# Nanobody mutations at the surface of an ArsR/SmtB family transcription factor

Target, an ArsR/SmtB family transcription factor: MSSQPKIAGRTSTPMRPADPDPFLLSGLTAIADPTRLRILTALREGHEACREIEGYVGIHVSDLARVVAMTQPAVSQHLARLRQAGLVKVTRKGQYAYYLRDEGALARLRKAIATI

Starting binder, a nanobody (VHH): EVQLVESGGGLVQTGGSLRLSCTASGSISNFLLIGWYRQVPGTQYELVAGILLGVIPFYEDSVKGRFTISRDNAKNTLYLQMNSLKPEDTGMYYCAGFERGETGFSWGQGTQVTVSS

Folding the sequences together gives this model.
Amino acid sequence: MSSQPKIAGRTSTPMRPADPDPFLLSGLTAIADPTRLRILTALREGHEACREIEGYVGIHVSDLARVVAMTQPAVSQHLARLRQAGLVKVTRKGQYAYYLRDEGALARLRKAIATI
Amino acid sequence: EVQLVESGGGLVQTGGSLRLSCTASGSISNFLLIGWYRQVPGTQYELVAGILLGVIPFYEDSVKGRFTISRDNAKNTLYLQMNSLKPEDTGMYYCAGFERGETGFSWGQGTQVTVSS
Repeated sequence: MSSQPKIAGRTSTPMRPADPDPFLLSGLTAIADPTRLRILTALREGHEACREIEGYVGIHVSDLARVVAMTQPAVSQHLARLRQAGLVKVTRKGQYAYYLRDEGALARLRKAIATI
Repeated sequence: EVQLVESGGGLVQTGGSLRLSCTASGSISNFLLIGWYRQVPGTQYELVAGILLGVIPFYEDSVKGRFTISRDNAKNTLYLQMNSLKPEDTGMYYCAGFERGETGFSWGQGTQVTVSS
């Protein structure tokens, strides 16, 4: 049974006593990329334009690839980085994966930034 | 404000075809979503087909495979090719869109499509 503090394994970089929580660092790292910012913008604009459309579940990866002018495998890697940081959600319909912004996580990230 | 004007509606027999046109007074590339809505009197508008973010076509399930949306940016014109028409496709068809930076949809005045048995 190991409920003790888990400090030493969290980073290979020297930790300063006032380092931000892991979510702030992971969130900032995930959005510090022009393509990932364009993906997040596309997801926001799609949701804004479609908010009254019944059954809208987000944007499929092949469509995102067209929007950002990249290959589908490349966009999938960017989406994985965003998903790993908790900034996007995925819904599967059959064999297709659809992506939306996680607005709660993004609001948490904005709030965390305001503390620095 | 961008204005949208529809044309191409009419009376057609079951199994026939029509092509609707929607001409915008400004650039249609500025629309986050632009498409065709239809209404049977006394009901809500439903999205029939649209183009999201300039490149993503959407279709209502009942029209998939029969209707094709397309656009010509140089003419600021949106098209809806309607094939294999059925009586249940009858209704008033509106061109409508959500322009970047706006708070609501812009709507045309509509064009009537009537499909006879």

The site comprises target helix residues A42, E45, G46, E48, A49, C50, D63, R66 and V67, and loop residues I53, Y56 and I59. The binder meets it mainly with hydrophobic side chains from its three CDR loops and framework L47, while its R100 forms a salt bridge with target E45. Numbering is sequential along each chain rather than by an antibody scheme.

All structures and outcomes here are computed predictions, untested by experiment. Every mutation is in the binder, and each mutant is built on and compared with the working design, the best so far.

## Around target A49 and C50

The predicted effect of F58M on binding is favorable. The CDR2 phenylalanine has no stable contact with the target, whereas methionine rests against target C50. A flexible, unbranched side chain probably reaches this small nonpolar residue more easily than a rigid ring. F58M enters the working design.

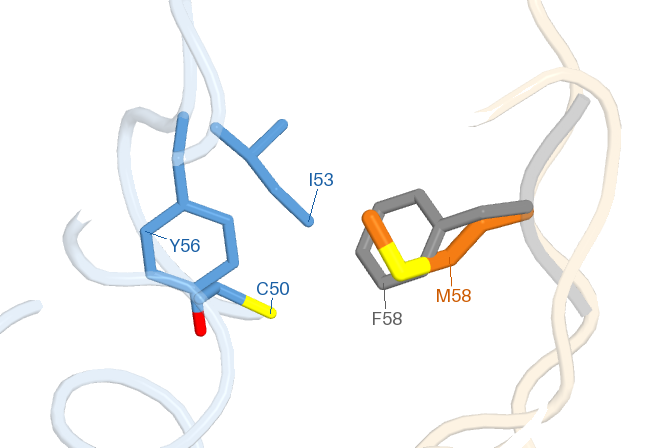
F58M near target C50, I53 and Y56, with the old side chain gray, the new one orange and target residues blue. Here and below, any dashes link polar atoms that lie close in one sampled model; the discussion ignores those that don't recur across predictions.

With L52R installed, the binder is predicted to be far inferior. The CDR2 leucine lies against target G46 and C50, but the mutant cannot be placed reliably. This nonpolar patch probably offers little to a long, charged side chain. L52 stays.

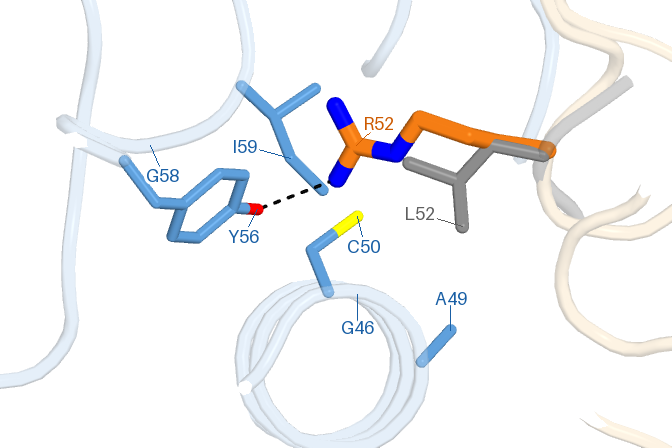
L52R near target G46, A49, C50 and Y56.

With G54Q+F105Y introduced, predicted affinity rises. Position 54 in CDR2 makes no lasting contact before or after. In CDR3, F105 only grazes target A49, whereas tyrosine hydrogen-bonds to its backbone. The added hydroxyl is a plausible cause, although neither mutation is tested alone. Both are carried forward.

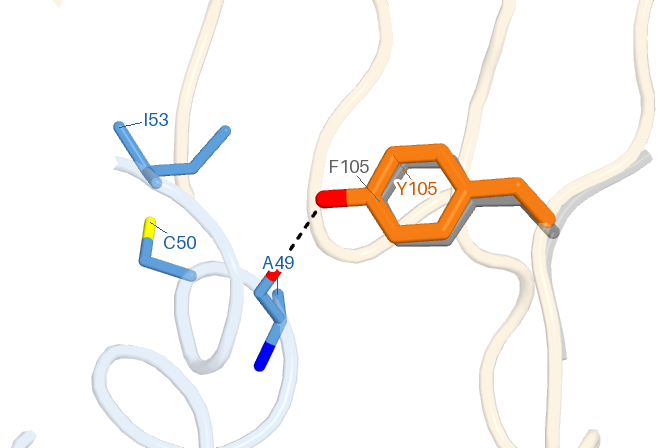
F105Y near target A49, C50 and I53.

The F98L complex is predicted to be about as tight as that of the working design. Leucine covers target E48 and A49 just as phenylalanine does, suggesting that this CDR3 position needs nonpolar bulk but not necessarily a ring. With no clear gain, F98 is retained.

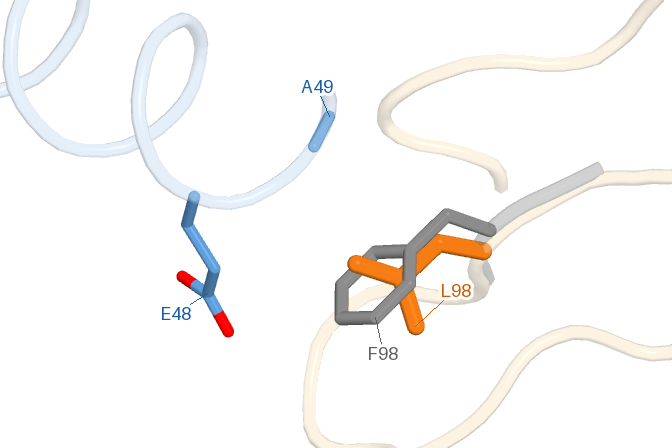
F98L beside target E48 and A49.

The Q54E+M58F substitutions reduce predicted affinity. Position 54 still has no stable partner. The restored phenylalanine gives up target C50 and only brushes target Y56, while binder L53 loses target E45. This agrees with the earlier preference for methionine, though the added negative charge may also contribute. Neither mutation is kept.

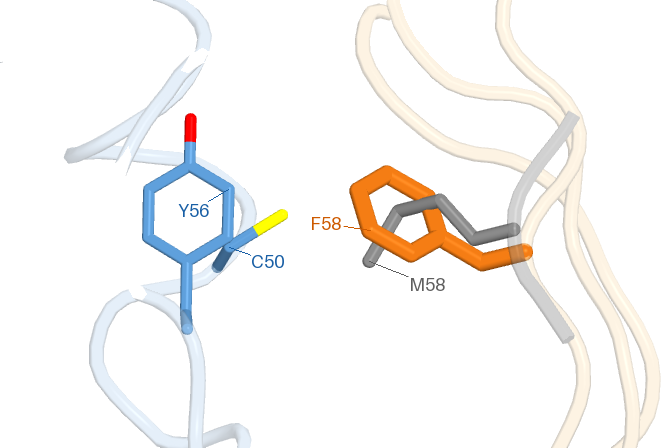
M58F near target C50 and Y56.

## CDR2 and target V67

The L53I+R100G mutant loses much of its predicted affinity. Binder L53 spans target A42, E45 and V67, and isoleucine, which branches closer to the backbone, keeps only the first two. Glycine at 100 removes the salt bridge to target E45 and scarcely reaches E48. Either loss could be responsible, and the pair is discarded.

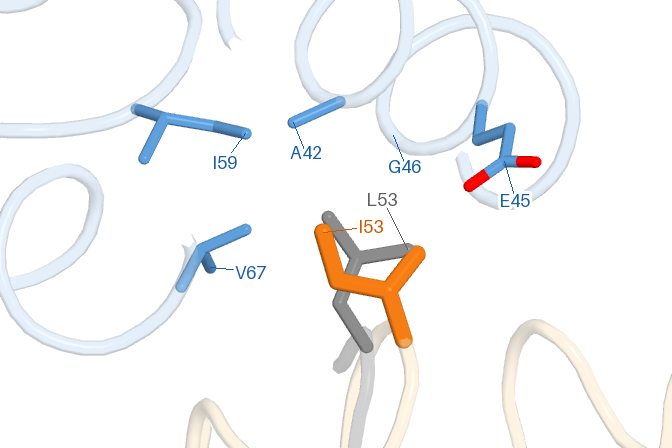
L53I near target A42, E45 and V67.

The computed effect of L53F+V55W on binding is strongly unfavorable. In the working design, L53 and V55 both touch target V67, and V55 also lies against target R66 and makes a backbone hydrogen bond to it. The mutant has no dependable pose. Two large rings may crowd this surface, and neither is adopted.

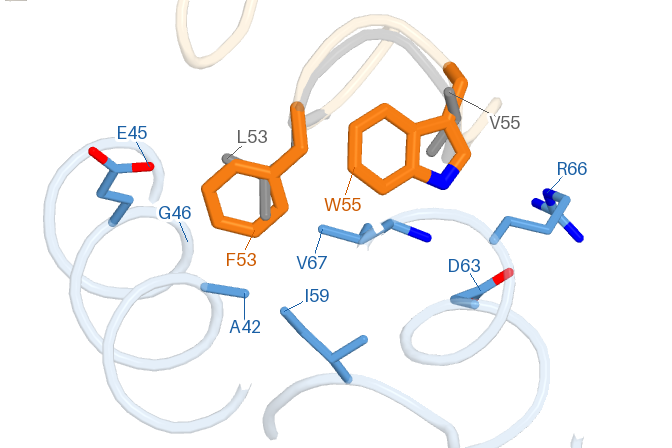
L53F+V55W superimposed on the working design's pose, near target A42, E45, R66 and V67.

With I56P installed, the binder is expected to be much weaker. Binder I56 nestles against target I59, D63 and V67, whereas the proline mutant finds no reliable position. Proline shortens the side chain's reach, removes a backbone NH and restricts the loop, any of which could unsettle CDR2. I56 stays.

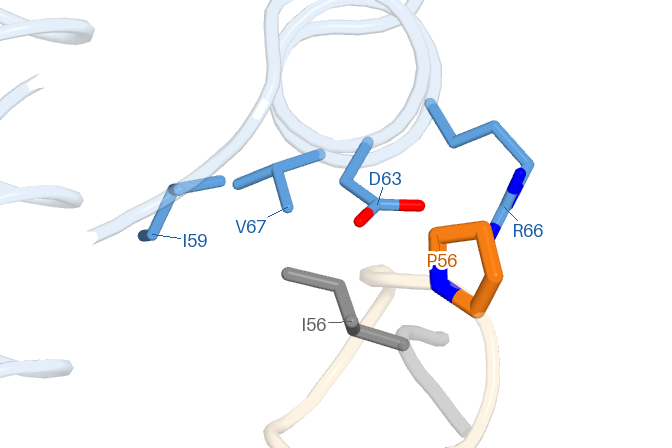
I56P superimposed on the working design's pose, near target I59, D63 and V67.

## CDR1 and the surrounding loops

With L32Y+L33K introduced, modelled affinity falls sharply. The two CDR1 leucines touch target E45 and A49, respectively, but the mutant docks differently. Its Y32 lies against target I59, D63 and Y98 and hydrogen-bonds to D63 and the H60 backbone, while its K33 forms a salt bridge with D63. These polar contacts apparently do not make up for the original arrangement, and the pair is set aside.

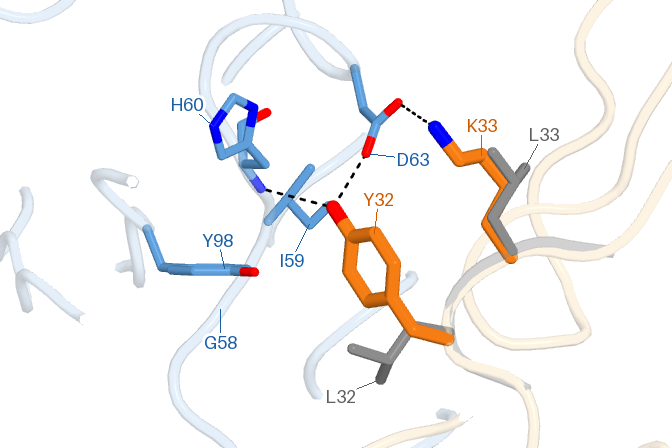
L32Y+L33K near target I59, H60, D63 and Y98, with the previous binder superimposed on the mutant's pose.

The L32V+E102A complex is predicted to be tighter than that of the working design. Valine keeps the contact with target E45 and adds A49, which L32 touched in the starting design, although binder L53 loses E45. In CDR3, E102 skims target E48, and alanine makes no stable contact. Closer CDR1 packing or relief of repulsion between glutamates could explain the gain. Both mutations join the working design.

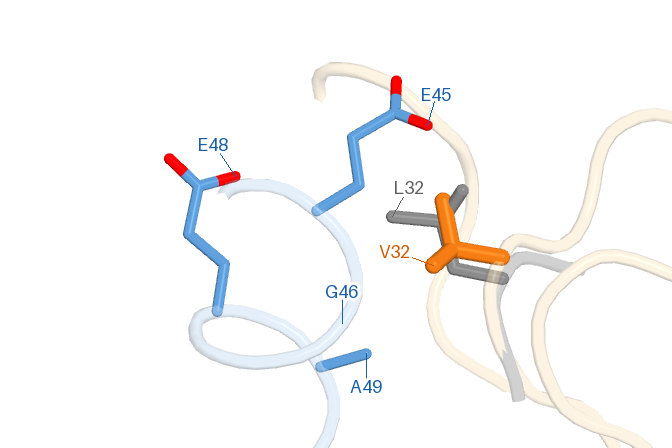
L32V beside target E45, G46, E48 and A49.

The V55W+Y105F substitutions greatly reduce predicted affinity. Tryptophan keeps valine's contacts with target R66 and V67 and makes a backbone hydrogen bond to R66. Phenylalanine at 105 loses the hydrogen bond to the target A49 backbone. That fits a role for the tyrosine hydroxyl, but tryptophan's bulk may also carry a cost. Neither is kept.

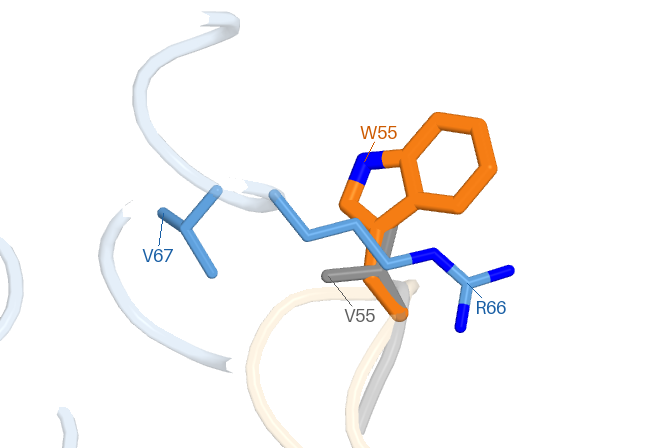
V55W beside target R66 and V67.

## CDR2 between target C50 and D63

The I56N+F98A mutant suffers a large loss of predicted affinity. Asparagine hydrogen-bonds to target D63 but lets go of V67, and alanine at 98 keeps target A49 but not E48. Binder L52 gains target Y56, while V55 loses V67 and M58 loses C50. One new hydrogen bond seems a poor exchange for so much packing, and the pair is discarded.

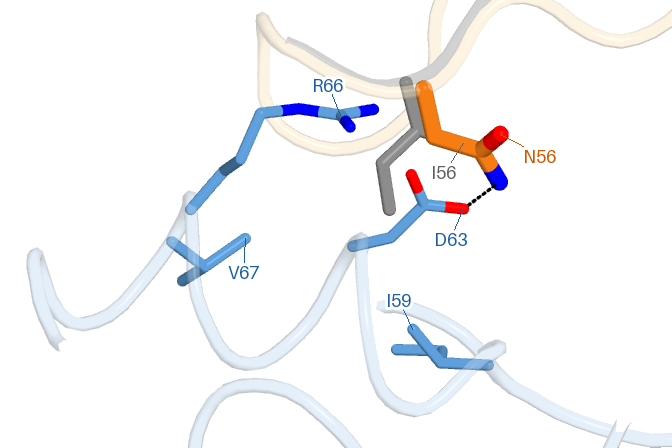
I56N near target I59, D63, R66 and V67.

The predicted effect of L53G+I56Y on binding is highly unfavorable. Binder L53 covers target A42 and V67, and I56 covers D63 and V67, but the mutant's placement is uncertain. Removing one side chain and enlarging the other probably spoils the fit around V67. The working design is unchanged.

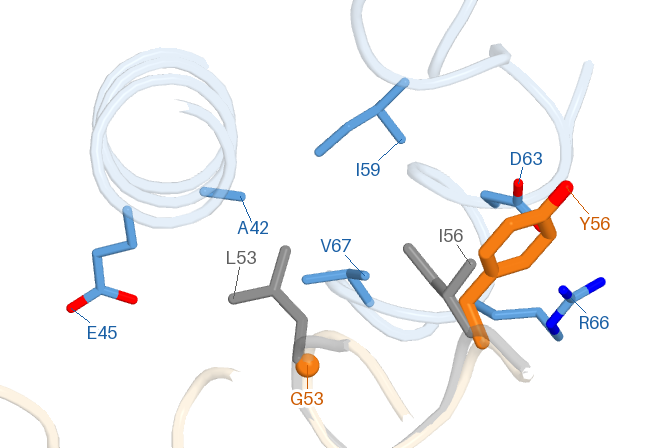
L53G+I56Y superimposed on the working design's pose, near target A42, D63 and V67.

With L52K+P57G installed, the binder is predicted to be markedly inferior. Lysine leaves leucine's partner, target C50, to lie against and hydrogen-bond with target Y56. Glycine loses proline's faint contact with target R66 and may loosen CDR2. As with arginine, a positive charge seems ill suited to position 52, though here the effect is not isolated. Both mutations are dropped.

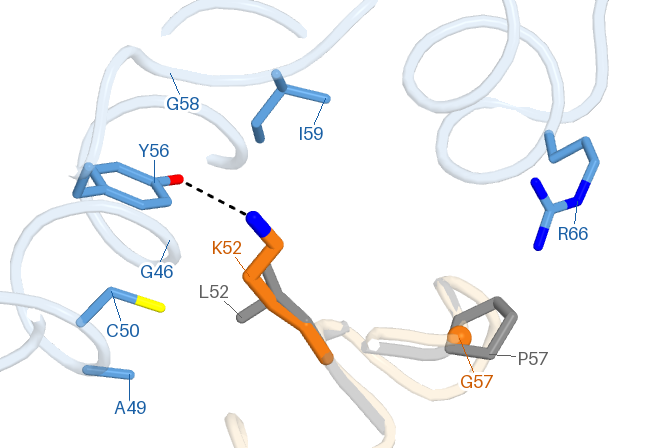
L52K+P57G near target C50, Y56 and R66.

With L33F+I56R introduced, computed affinity drops steeply. Phenylalanine at 33 trades target A49 for C50 and I53, and arginine forms a salt bridge with target D63 but loses V67. Binder L53 also loses target A42, and M58 loses C50. The charge pairing apparently cannot offset the disturbed packing, so neither mutation is retained.

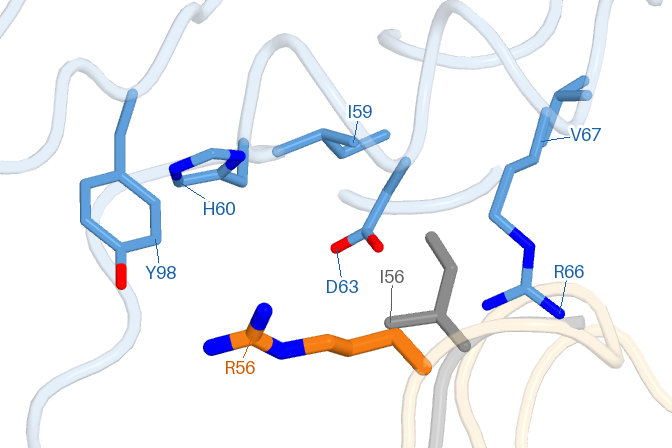
I56R near target I59, D63, R66 and V67.

The L53W+F98E complex is predicted to be far weaker than that of the working design. No trustworthy pose emerges to show what replaces the contacts of L53 with target A42 and V67, or of F98 with target E48 and A49. Tryptophan may be too large, and glutamate may be repelled by E48. The pair is set aside.

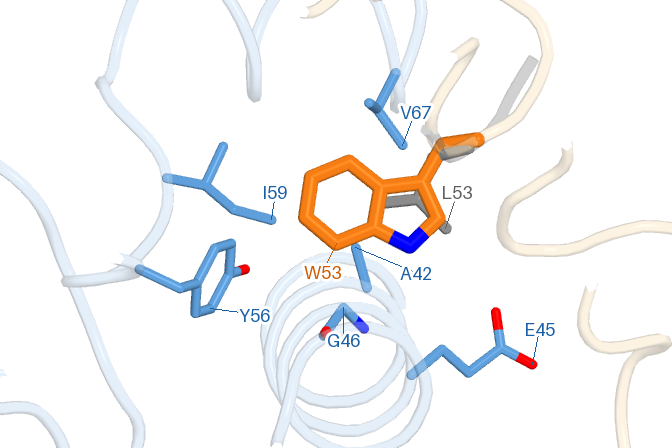
L53W superimposed on the working design's pose, near target A42, E45 and V67.

The I56A substitution severely reduces predicted affinity. Alanine still touches target D63 but falls short of V67, and new contacts from binder L52 to target I59 and from M58 to target Y56 do not compensate. This single mutation suggests that isoleucine's nonpolar reach toward V67 matters. I56 is retained.

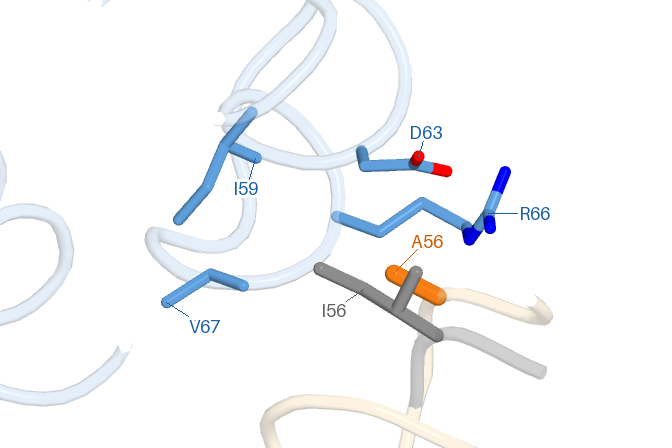
I56A near target I59, D63, R66 and V67.

## The resulting design

The best design overall carries L32V+G54Q+F58M+E102A+F105Y. It has a confidently modelled interface and is predicted to bind far better than the starting nanobody.

Final sequence: EVQLVESGGGLVQTGGSLRLSCTASGSISNFVLIGWYRQVPGTQYELVAGILLQVIPMYEDSVKGRFTISRDNAKNTLYLQMNSLKPEDTGMYYCAGFERGATGYSWGQGTQVTVSS

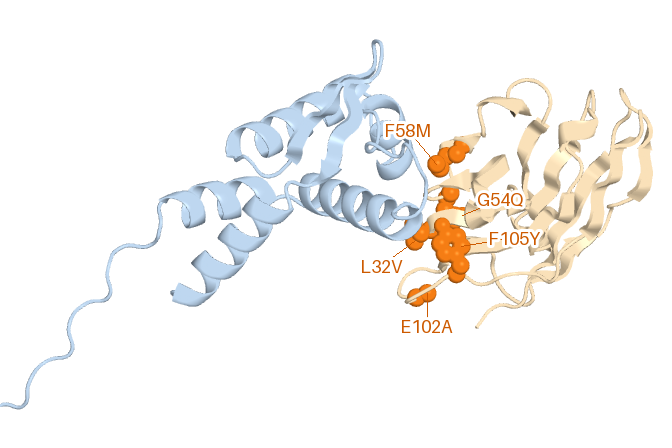
The final complex, with the target pale blue, the binder pale orange and side chains that differ from the start as orange spheres.

## What the target wants from a binder

The predictions favor medium-sized aliphatic side chains in CDR2: L52 and M58 on target C50, L53 on A42 and V67, V55 on R66 and V67, and I56 on D63 and V67. The evidence is most direct at binder positions 52, 56 and 58, where single mutations are tested. Positions 53 and 55 are changed only alongside others.

Around target A49, the favored design places nonpolar V32, L33 and F98, with leucine about as good at 98, while framework L47 covers target I53. Its polar anchors are the R100 salt bridge to target E45 and the Y105 hydrogen bond to the A49 backbone. Binder Q54 and A102 make no stable contacts, and their separate contributions are unknown.

The predictions argue against positive charge at binder position 52, alanine or proline at 56, and, less directly, large rings at 53 or 55 and glutamate near target E48. They also disfavor giving up nonpolar packing for hydrogen bonds or salt bridges to target D63.